A glutamine on a strand of the YbjN domain-containing protein from Hyphomicrobiales sits at the centre of this binding site, with a leucine-rich helix nearby. The binder is a minibinder of 66 residues. Every structure and effect on binding here comes from prediction, so each is presumably a reasonable guess, but none is a measurement.

Target sequence: MSDATITKLTLDSLRDLFQLAGYRVETLTDPVANISYLRSGTNGLAFDVRPGNRIAGDEQSFIDVALIAVLQVQGELPLDLVNRWNATRRFARLQLSPPFLALSLDFSVAGGVTQNNLRAQIEIWDHLVQQLVAYLREELASLAKAKAPNAPAASTALPTPAADRDRVAETDLPHTVQ

Starting binder: MESIEEIVRRMLEELKENGDGGIRALLFQADGRIFIFITPPDMDEEELERQIREMVEEWEERLSRQ

Modelled complex:
Amino acid sequence: MSDATITKLTLDSLRDLFQLAGYRVETLTDPVANISYLRSGTNGLAFDVRPGNRIAGDEQSFIDVALIAVLQVQGELPLDLVNRWNATRRFARLQLSPPFLALSLDFSVAGGVTQNNLRAQIEIWDHLVQQLVAYLREELASLAKAKAPNAPAASTALPTPAADRDRVAETDLPHTVQ
Amino acid sequence: MESIEEIVRRMLEELKENGDGGIRALLFQADGRIFIFITPPDMDEEELERQIREMVEEWEERLSRQ
């Protein structure tokens, strides 16, 4: 009665894993790569489960997998927004490749893992997708506020050691202008 | 499932409501898709609708090819 250690994955075993965790799963074929993968969704966002590195001598089995959710972007999304996600979150990385923004999480069964480990990876993924949607809503709201036409301009301190560029040298105010 | 026309209409209305004072930045969700739309404040409504429509139609074409 040993608990089996999982050392390889197939699309069938991945489908069973996600279905047991409560996800609706569909099998698709990438027309460019001609490779089958799974599609599911969480938090209003579709994601793909894509096979990773194949096991030599067993082409239907693989040692790792990528979870990928892709969003479409129109306009200029600041890279600082993307970098801040990556700097403050673990386990999933965010990448901007216009016109796409992608969240991805890779996991591996190299060396052997338990079924509970794989379930935990799915839970981490689900939580991070939820966090990403909330993060983007907050960051986009901040972006709109910071670039509004009426945003306060930085106060012009008069730091000029050189007497020229933007100095107001002849403002006729009751007090002397520097 | 929403039609393309319904999605375009909803995005346009939401962008107009959120963009009165400056840059427009919207996260929009429909049918398992997320669109992020960032546009300058001076884009007129016809151009805004055109860009929204192109984005939604391109996305739908990609989905239908699978």
């Amino acid at each position: 009665m040993s608990d089996a250690t999982i050392t390889k994955l197939t699309l069938d075993s991945l489908r069973d894993l996600f279905q047991l965790a409560g996800y609706r799963v569909e099998t698709l074929t990438d027309p460019v790569a001609n490779i089958s993968y799974l599609r599911s969704g969480t938090n209003g966002l579709a994601f793909d489960v894509r096979p990773g590195n194949r096991i030599a001598g067993d082409e239907q089995s693989f040692i790792d997998v990528a979870l990928i959710a892709v969003l479409q972007v129109q306009g200029e999304l600041p890279l600082d927004l993307v970098n801040r996600w990556n700097a403050t979150r673990r386990f999933a990385r965010l990448q901007l490749s216009p016109p796409f923004l992608a969240l991805s999480l890779d996991f591996s069964v190299a060396g052997g893992v338990t079924q509970n480990n794989l379930r935990a990876q799915i839970e981490i993924w689900d939580h991070l997708v939820q966090q990403l949607v909330a993060y983007l809503r907050e960051e986009l709201a901040s972006l709109a506020k910071a670039k509004a036409p009426n945003a306060p301009a930085a106060s012009t301190a008069l730091p000029t050691p050189a007497a020229d560029r933007d100095r107001v040298a002849e403002t006729d105010l009751p007090h002397t202008v520097q | 499932m929403e039609s393309i026309e319904e999605i375009v209409r909803r995005m346009l209305e939401e962008l107009k409501e959120n963009g009165d004072g400056g840059i427009r930045a919207l996260l929009f969700q429909a049918d398992g898709r997320i669109f992020i739309f960032i546009t300058p404040p001076d884009m007129d409504e016809e151009e805004l609708e055109r860009q929204i429509r192109e984005m939604v139609e391109e996305w739908e074409e990609r989905l239908s090819r699978q």

The binder's second strand pairs with the target's backbone at Gln72 and Gln74. Each trial makes one or more swaps in the baseline, the best design so far, and swaps are carried forward only where stated.

Q: What does Gly21Ile do in a binder loop?

A: Predicted binding is much weaker. The glycine grazes target Ala148 and Pro149, while the isoleucine only brushes Ala157 in a shifted pose. The loop may need glycine's backbone freedom.

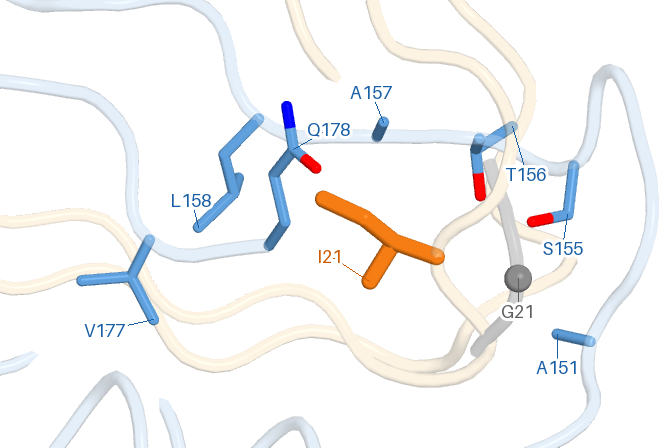
Gly21Ile near target Ala157, with the old binder overlaid on the new pose (old side chain gray, new orange, target residues blue). Each close-up shows one of several predicted models, with close polar atoms joined by dashes; the description keeps to bonds found in a majority of the models.

Q: What about Ile38Ala in the second strand, with Gln66Glu at the binder's end?

A: Computed binding drops sharply, and the binder cannot be placed reliably. Ile38 rests against target Leu77 and Leu140, whereas Gln66 only skims Arg39. Losing that hydrophobic bulk is the likelier cause, though the swaps are not separated.

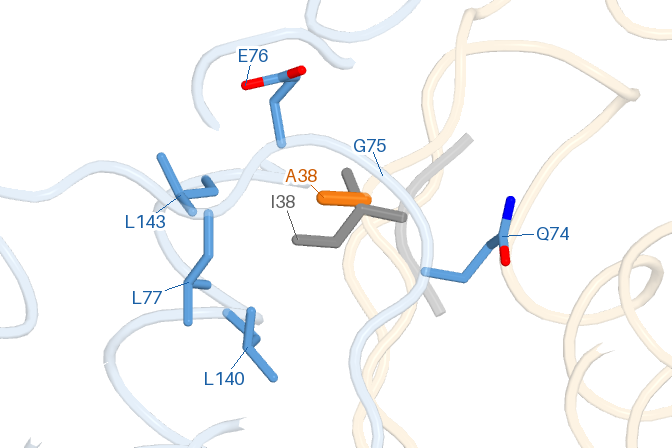
Ile38Ala with target Gln74, Leu77 and Leu140.

Q: How does Trp59Gln fare in the loop before the third helix?

A: Predicted binding is about unchanged. The tryptophan lies against target Gln72 and Phe100, and the glutamine keeps only Gln72 as the pose moves. The large ring appears dispensable.

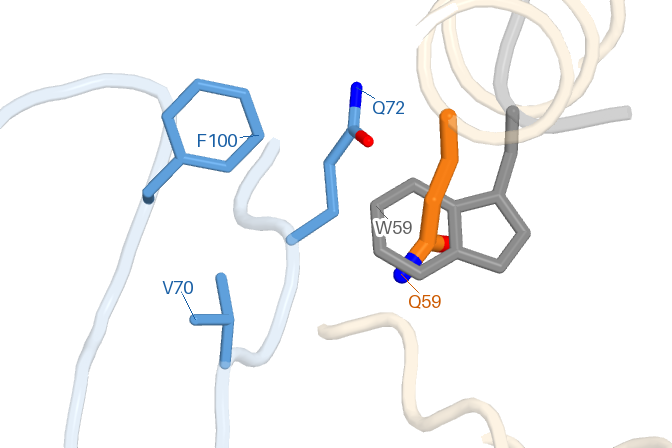
Trp59Gln with target Val70, Gln72 and Phe100.

Q: What comes of combining Gly22Pro, Ile34Leu, Phe35Tyr and Arg62Tyr?

A: The prediction hardly moves. Loop residue Pro22 gains target Ala146 and Lys147, while the three other positions keep their partners. The shifted pose costs binder Ile23 its packing and Gln29 its hydrogen bond to target Arg137, so gains and losses may cancel.

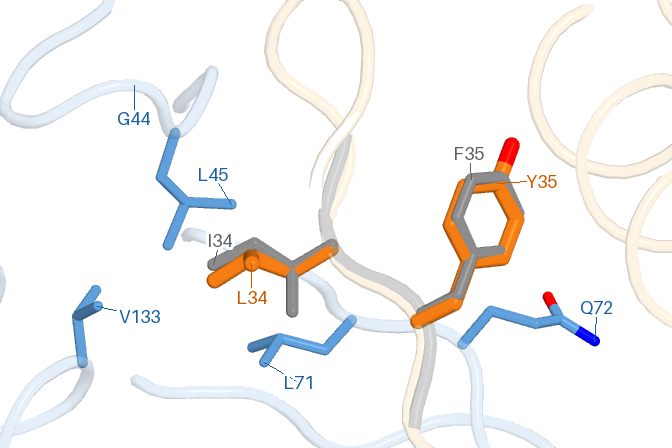
Ile34Leu and Phe35Tyr with target Leu45, Leu71 and Gln72.

Q: What happens with Asp20Asn, Ala25Thr, Gln51Arg and Glu58Arg?

A: Predicted binding is improved, and all four enter the baseline. In the first strand, Thr25 keeps alanine's packing on target Leu140 and adds a hydrogen bond to its backbone. Arg58, unlike the glutamate, reaches the target, bonding to Gln72 and lying against Pro99 and Phe100. Arg51 trades a hydrogen bond to target Gln74 for packing, and position 20 has no lasting contact either way. Thr25 and Arg58 are plausible contributors, but neither is isolated.

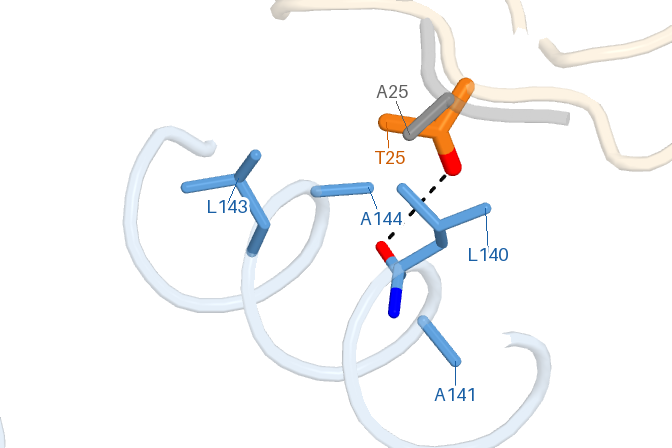
Ala25Thr with target Leu140, Leu143 and Ala144.

Q: What about Arg33Tyr in the second strand, with Met55Phe in the second helix?

A: The pair comes out behind in the prediction. Position 33 only skims target Gly44 either way. Met55 fits against target Gln72 and Gln74 and bonds to Gln72 through its backbone, whereas phenylalanine hardly reaches Gln72. A rigid ring may fit here less well than a flexible chain.

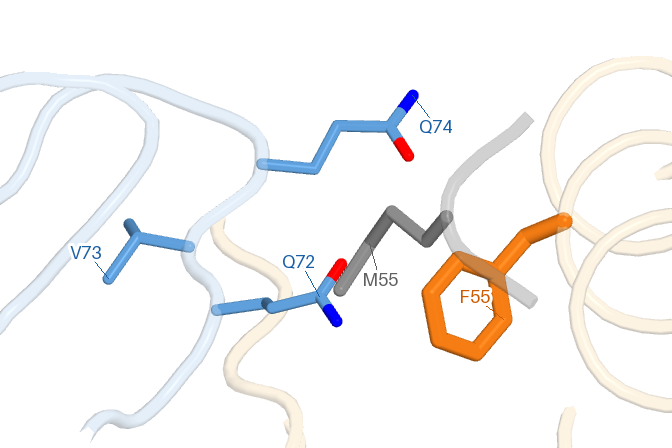
Met55Phe with target Gln72, Val73 and Gln74.

Q: What does Arg62Tyr do alone in the third helix?

A: Computed binding stays level. The arginine grazes target Arg39, Val70 and Phe100, and the tyrosine only Val70. It is binder Trp59 that gains packing on Val70 and Phe100.

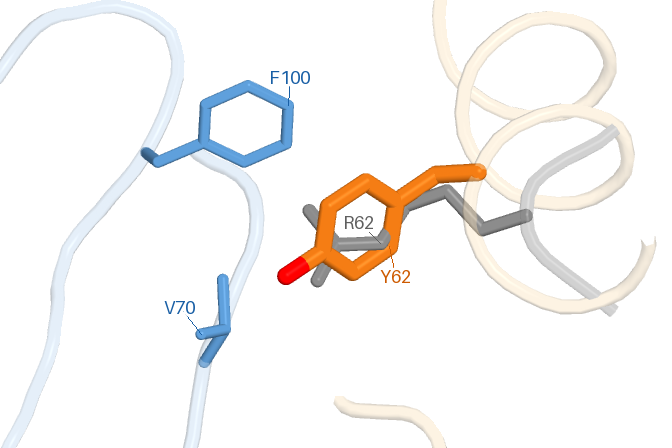
Arg62Tyr with target Val70 and Phe100.

Q: How does Phe37Val fare in the second strand?

A: Computed binding goes up, and Val37 joins the baseline. Contact with target Gln74 actually loosens, so the contacts do not explain the gain. Valine's preference for strands may help.

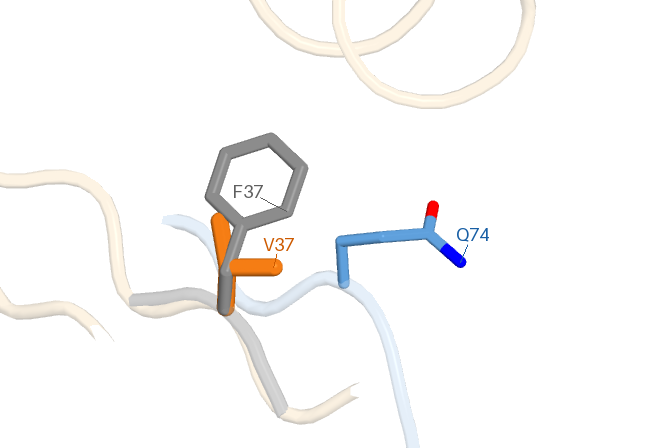
Phe37Val with target Gln74.

Q: What is the effect of Leu63Ile in the third helix?

A: Predicted binding is essentially the same. A glancing contact with target Arg39 disappears, and there seems little to lose in this pose.

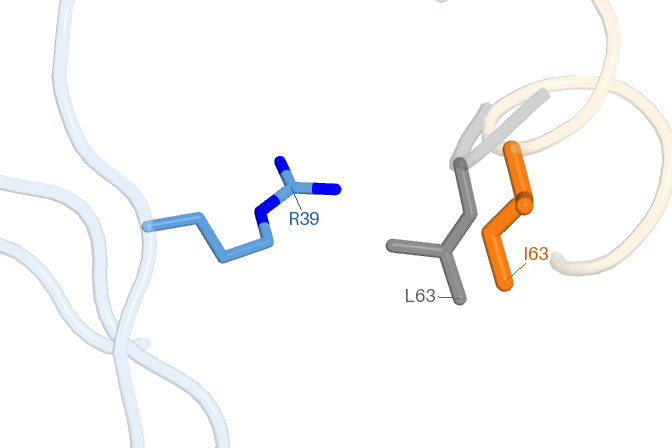
Leu63Ile with target Arg39.

Q: What about Gln29Ile in the first strand, with Gln66Asn?

A: Predicted binding is reduced. Gln29 hydrogen-bonds to target Arg137 and the backbone of Asn43, which isoleucine's side chain cannot do. Asn66 turns faint contacts into a bond with target Tyr37, apparently too little to compensate.

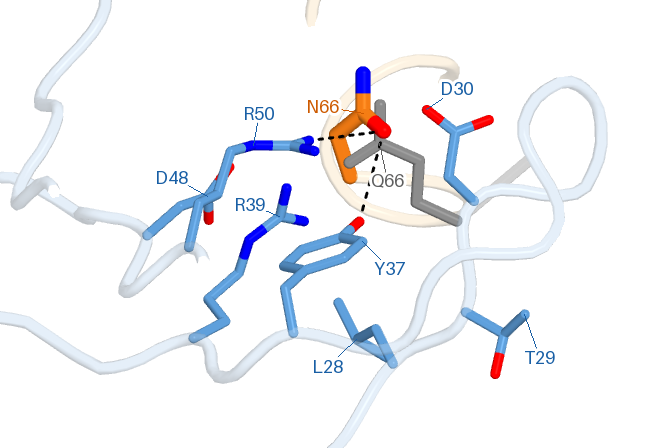
Gln66Asn with target Tyr37, Arg39 and Arg50.

Q: What happens when Trp59Gln and Arg62Tyr come together?

A: They come out ahead in the prediction and become part of the baseline. Gln59 gives up tryptophan's packing on target Val70 and Gln72. Tyr62 settles against target Val70, Phe100 and Ala102 and hydrogen-bonds to Gln95, replacing an arginine that sat near the like-charged Arg39. In the shifted pose, binder Arg33 takes over from Arg58 in bonding to target Gln72. Neither swap helped alone on earlier baselines, which suggests that removing the tryptophan makes room for the tyrosine.

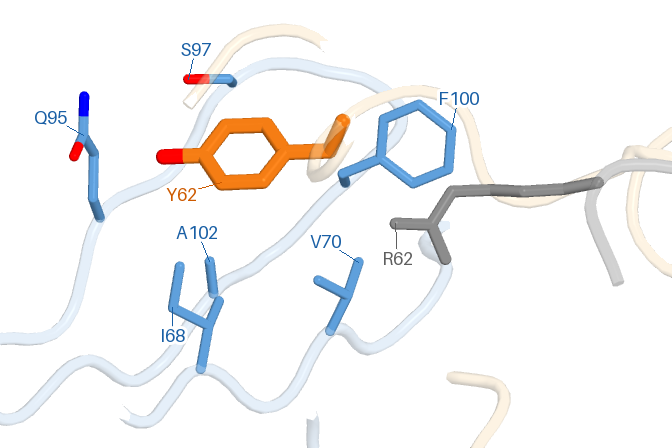
Arg62Tyr with target Val70, Gln95, Phe100 and Ala102, the old binder overlaid on the new pose.

Q: What follows from Ile38Val, Glu60Met, Leu63Ala and Ser64Trp?

A: Computed binding goes down. The shorter Val38 loses target Leu77 and Leu140, Met60 forfeits a salt bridge to Arg39, and Ala63 gives up packing on Asp48, Ile68 and Val70. Trp64 finds no lasting partner. Any of these losses could matter.

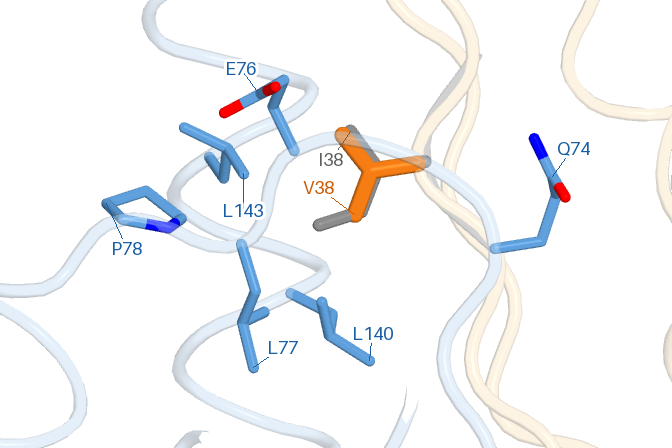
Ile38Val with target Glu76, Leu77, Leu140 and Leu143.

Q: How do Gly21Ile and Ile34Leu fare together?

A: Predicted binding is weaker. Position 21 has no stable contact before or after. Leu34 keeps target Leu71 and the strand pairing but loses Leu45, and the pose shifts. Since Leu34 was tolerated in an earlier combination and Ile21 hurt alone, the loop swap is the likelier cause.

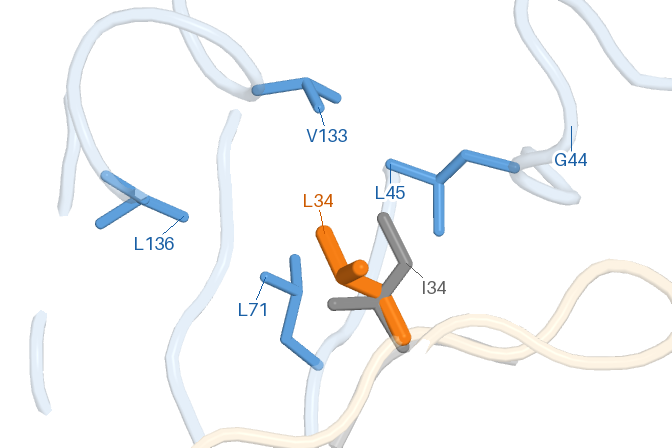
Ile34Leu with target Leu45 and Leu71.

Q: What about Thr25Phe with Tyr62Asp?

A: This design falls behind in the prediction. Phe25 still lies against target Leu140, Leu143 and Ala144 but has no hydroxyl to bond with the backbone. Asp62 loses all of tyrosine's contacts, and a small charged group is probably ill suited to the patch around target Phe100. The two effects are not separated.

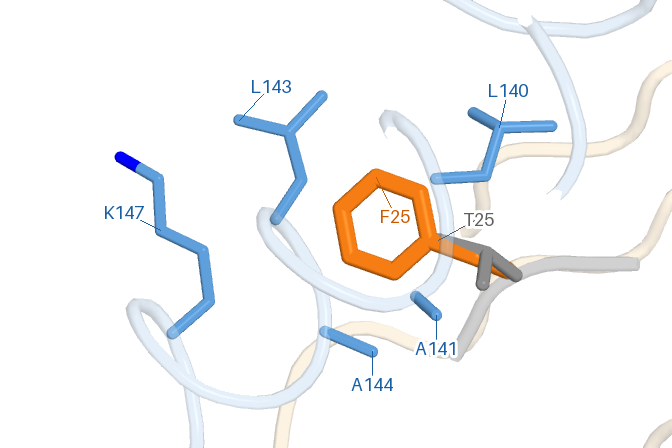
Thr25Phe with target Leu140, Leu143 and Ala144.

Q: What does Gly21Ile do alongside Gln66Asn?

A: Computed binding declines, despite new contacts. Ile21 reaches target Pro149, and Asn66 moves to Tyr37 from glutamine's place on Ile68. Meanwhile binder Arg33 and Met55 lose their bonds to target Gln72, and Glu60 its salt bridge. Peripheral gains apparently do not cover such losses.

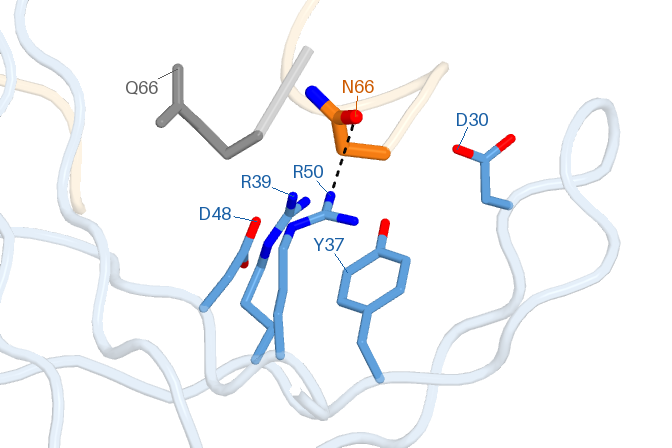
Gln66Asn with target Tyr37 and Arg39, the old binder overlaid on the new pose.

Q: What comes of Thr25Ala with Arg33Tyr?

A: Predicted binding is greatly reduced. Ala25 keeps packing on target Leu140 but loses the hydrogen bond, along with Leu143 and Ala144. Tyr33 gives up arginine's bond to target Gln72. The pose shifts and binder Tyr62 leaves target Phe100, so the damage seems to spread beyond either swap.

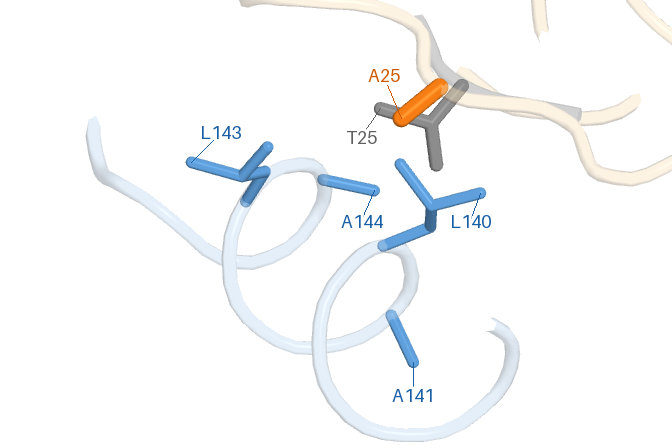
Thr25Ala with target Leu140, Leu143 and Ala144.

Q: How do Leu26Ile, Arg33Gln, Ile36Leu and Tyr62Asn fare?

A: They come out behind in the prediction. Position 26 only grazes target Leu140 either way. Gln33 loses the bond to target Gln72, Leu36 keeps the strand pairing but loses Leu140, and Asn62 has none of tyrosine's contacts. No single swap can be blamed.

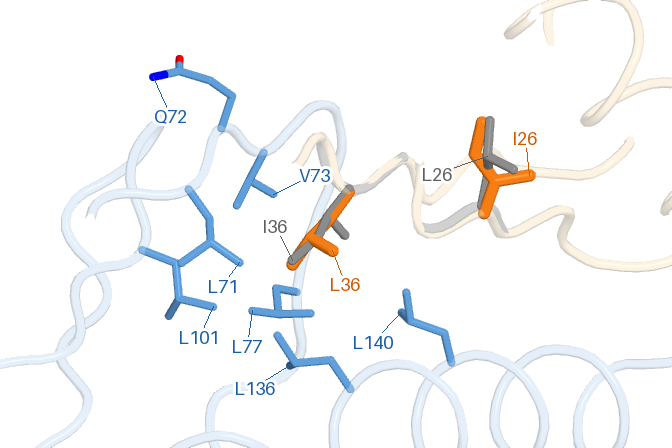
Ile36Leu and Leu26Ile with target Val73, Leu136 and Leu140.

Q: What does Ile38Leu do alone?

A: Predicted binding is weaker. Leucine keeps the backbone bond to target Gln74 and the packing on Leu77 and Leu140, but misses Leu143. The bonds from binder Arg33, Met55 and Glu60 also go. With the alanine and valine results, this suggests that both isoleucine's size and its branching matter.

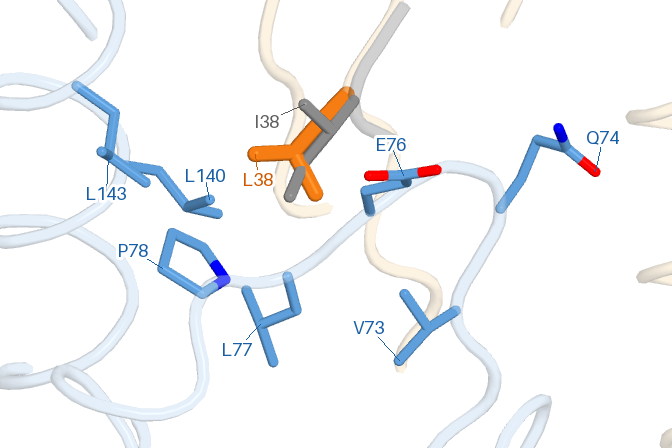
Ile38Leu with target Leu77, Leu140 and Leu143.

The best design overall carries Asp20Asn, Ala25Thr, Phe37Val, Gln51Arg, Glu58Arg, Trp59Gln and Arg62Tyr. Its predicted binding is far stronger than the start's, and its interface is modelled with confidence.

Final binder: MESIEEIVRRMLEELKENGNGGIRTLLFQADGRIFIVITPPDMDEEELERRIREMVERQEEYLSRQ

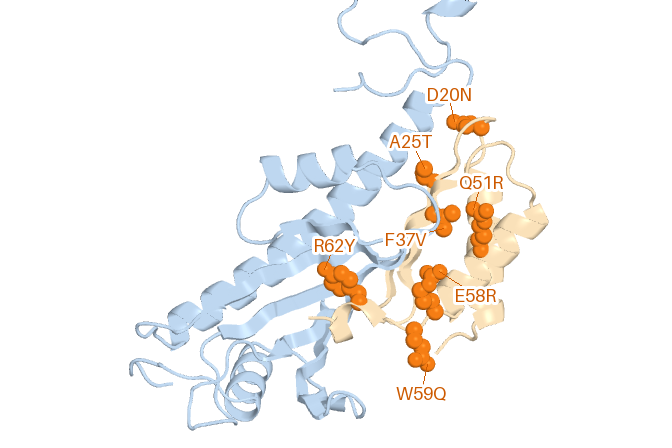
The whole final complex, with the target pale blue, the binder pale orange and the changed side chains as orange spheres.

The predictions favor a binder strand paired with target Gln72 and Gln74, with hydrophobic side chains at 34, 36 and 38 covering the target's leucines. Isoleucine is preferred at 38, and valine over phenylalanine at 37. Against the target helix, they favor Leu27 for packing, with Thr25 and Gln29 for hydrogen bonds. Around target Gln72, they favor the long, flexible Arg33 and Met55. Near target Phe100, they favor Arg58 and an aromatic Tyr62 paired with Gln59, while Glu60 meets target Arg39 and Leu63 covers Ile68 and Val70. Several of these preferences rest on combined swaps.

The predictions argue against isoleucine in place of Gly21 and, less directly, against shrinking Ile38, putting small polar residues at 62, or removing the hydrogen-bonding side chains at 25, 29 and 33.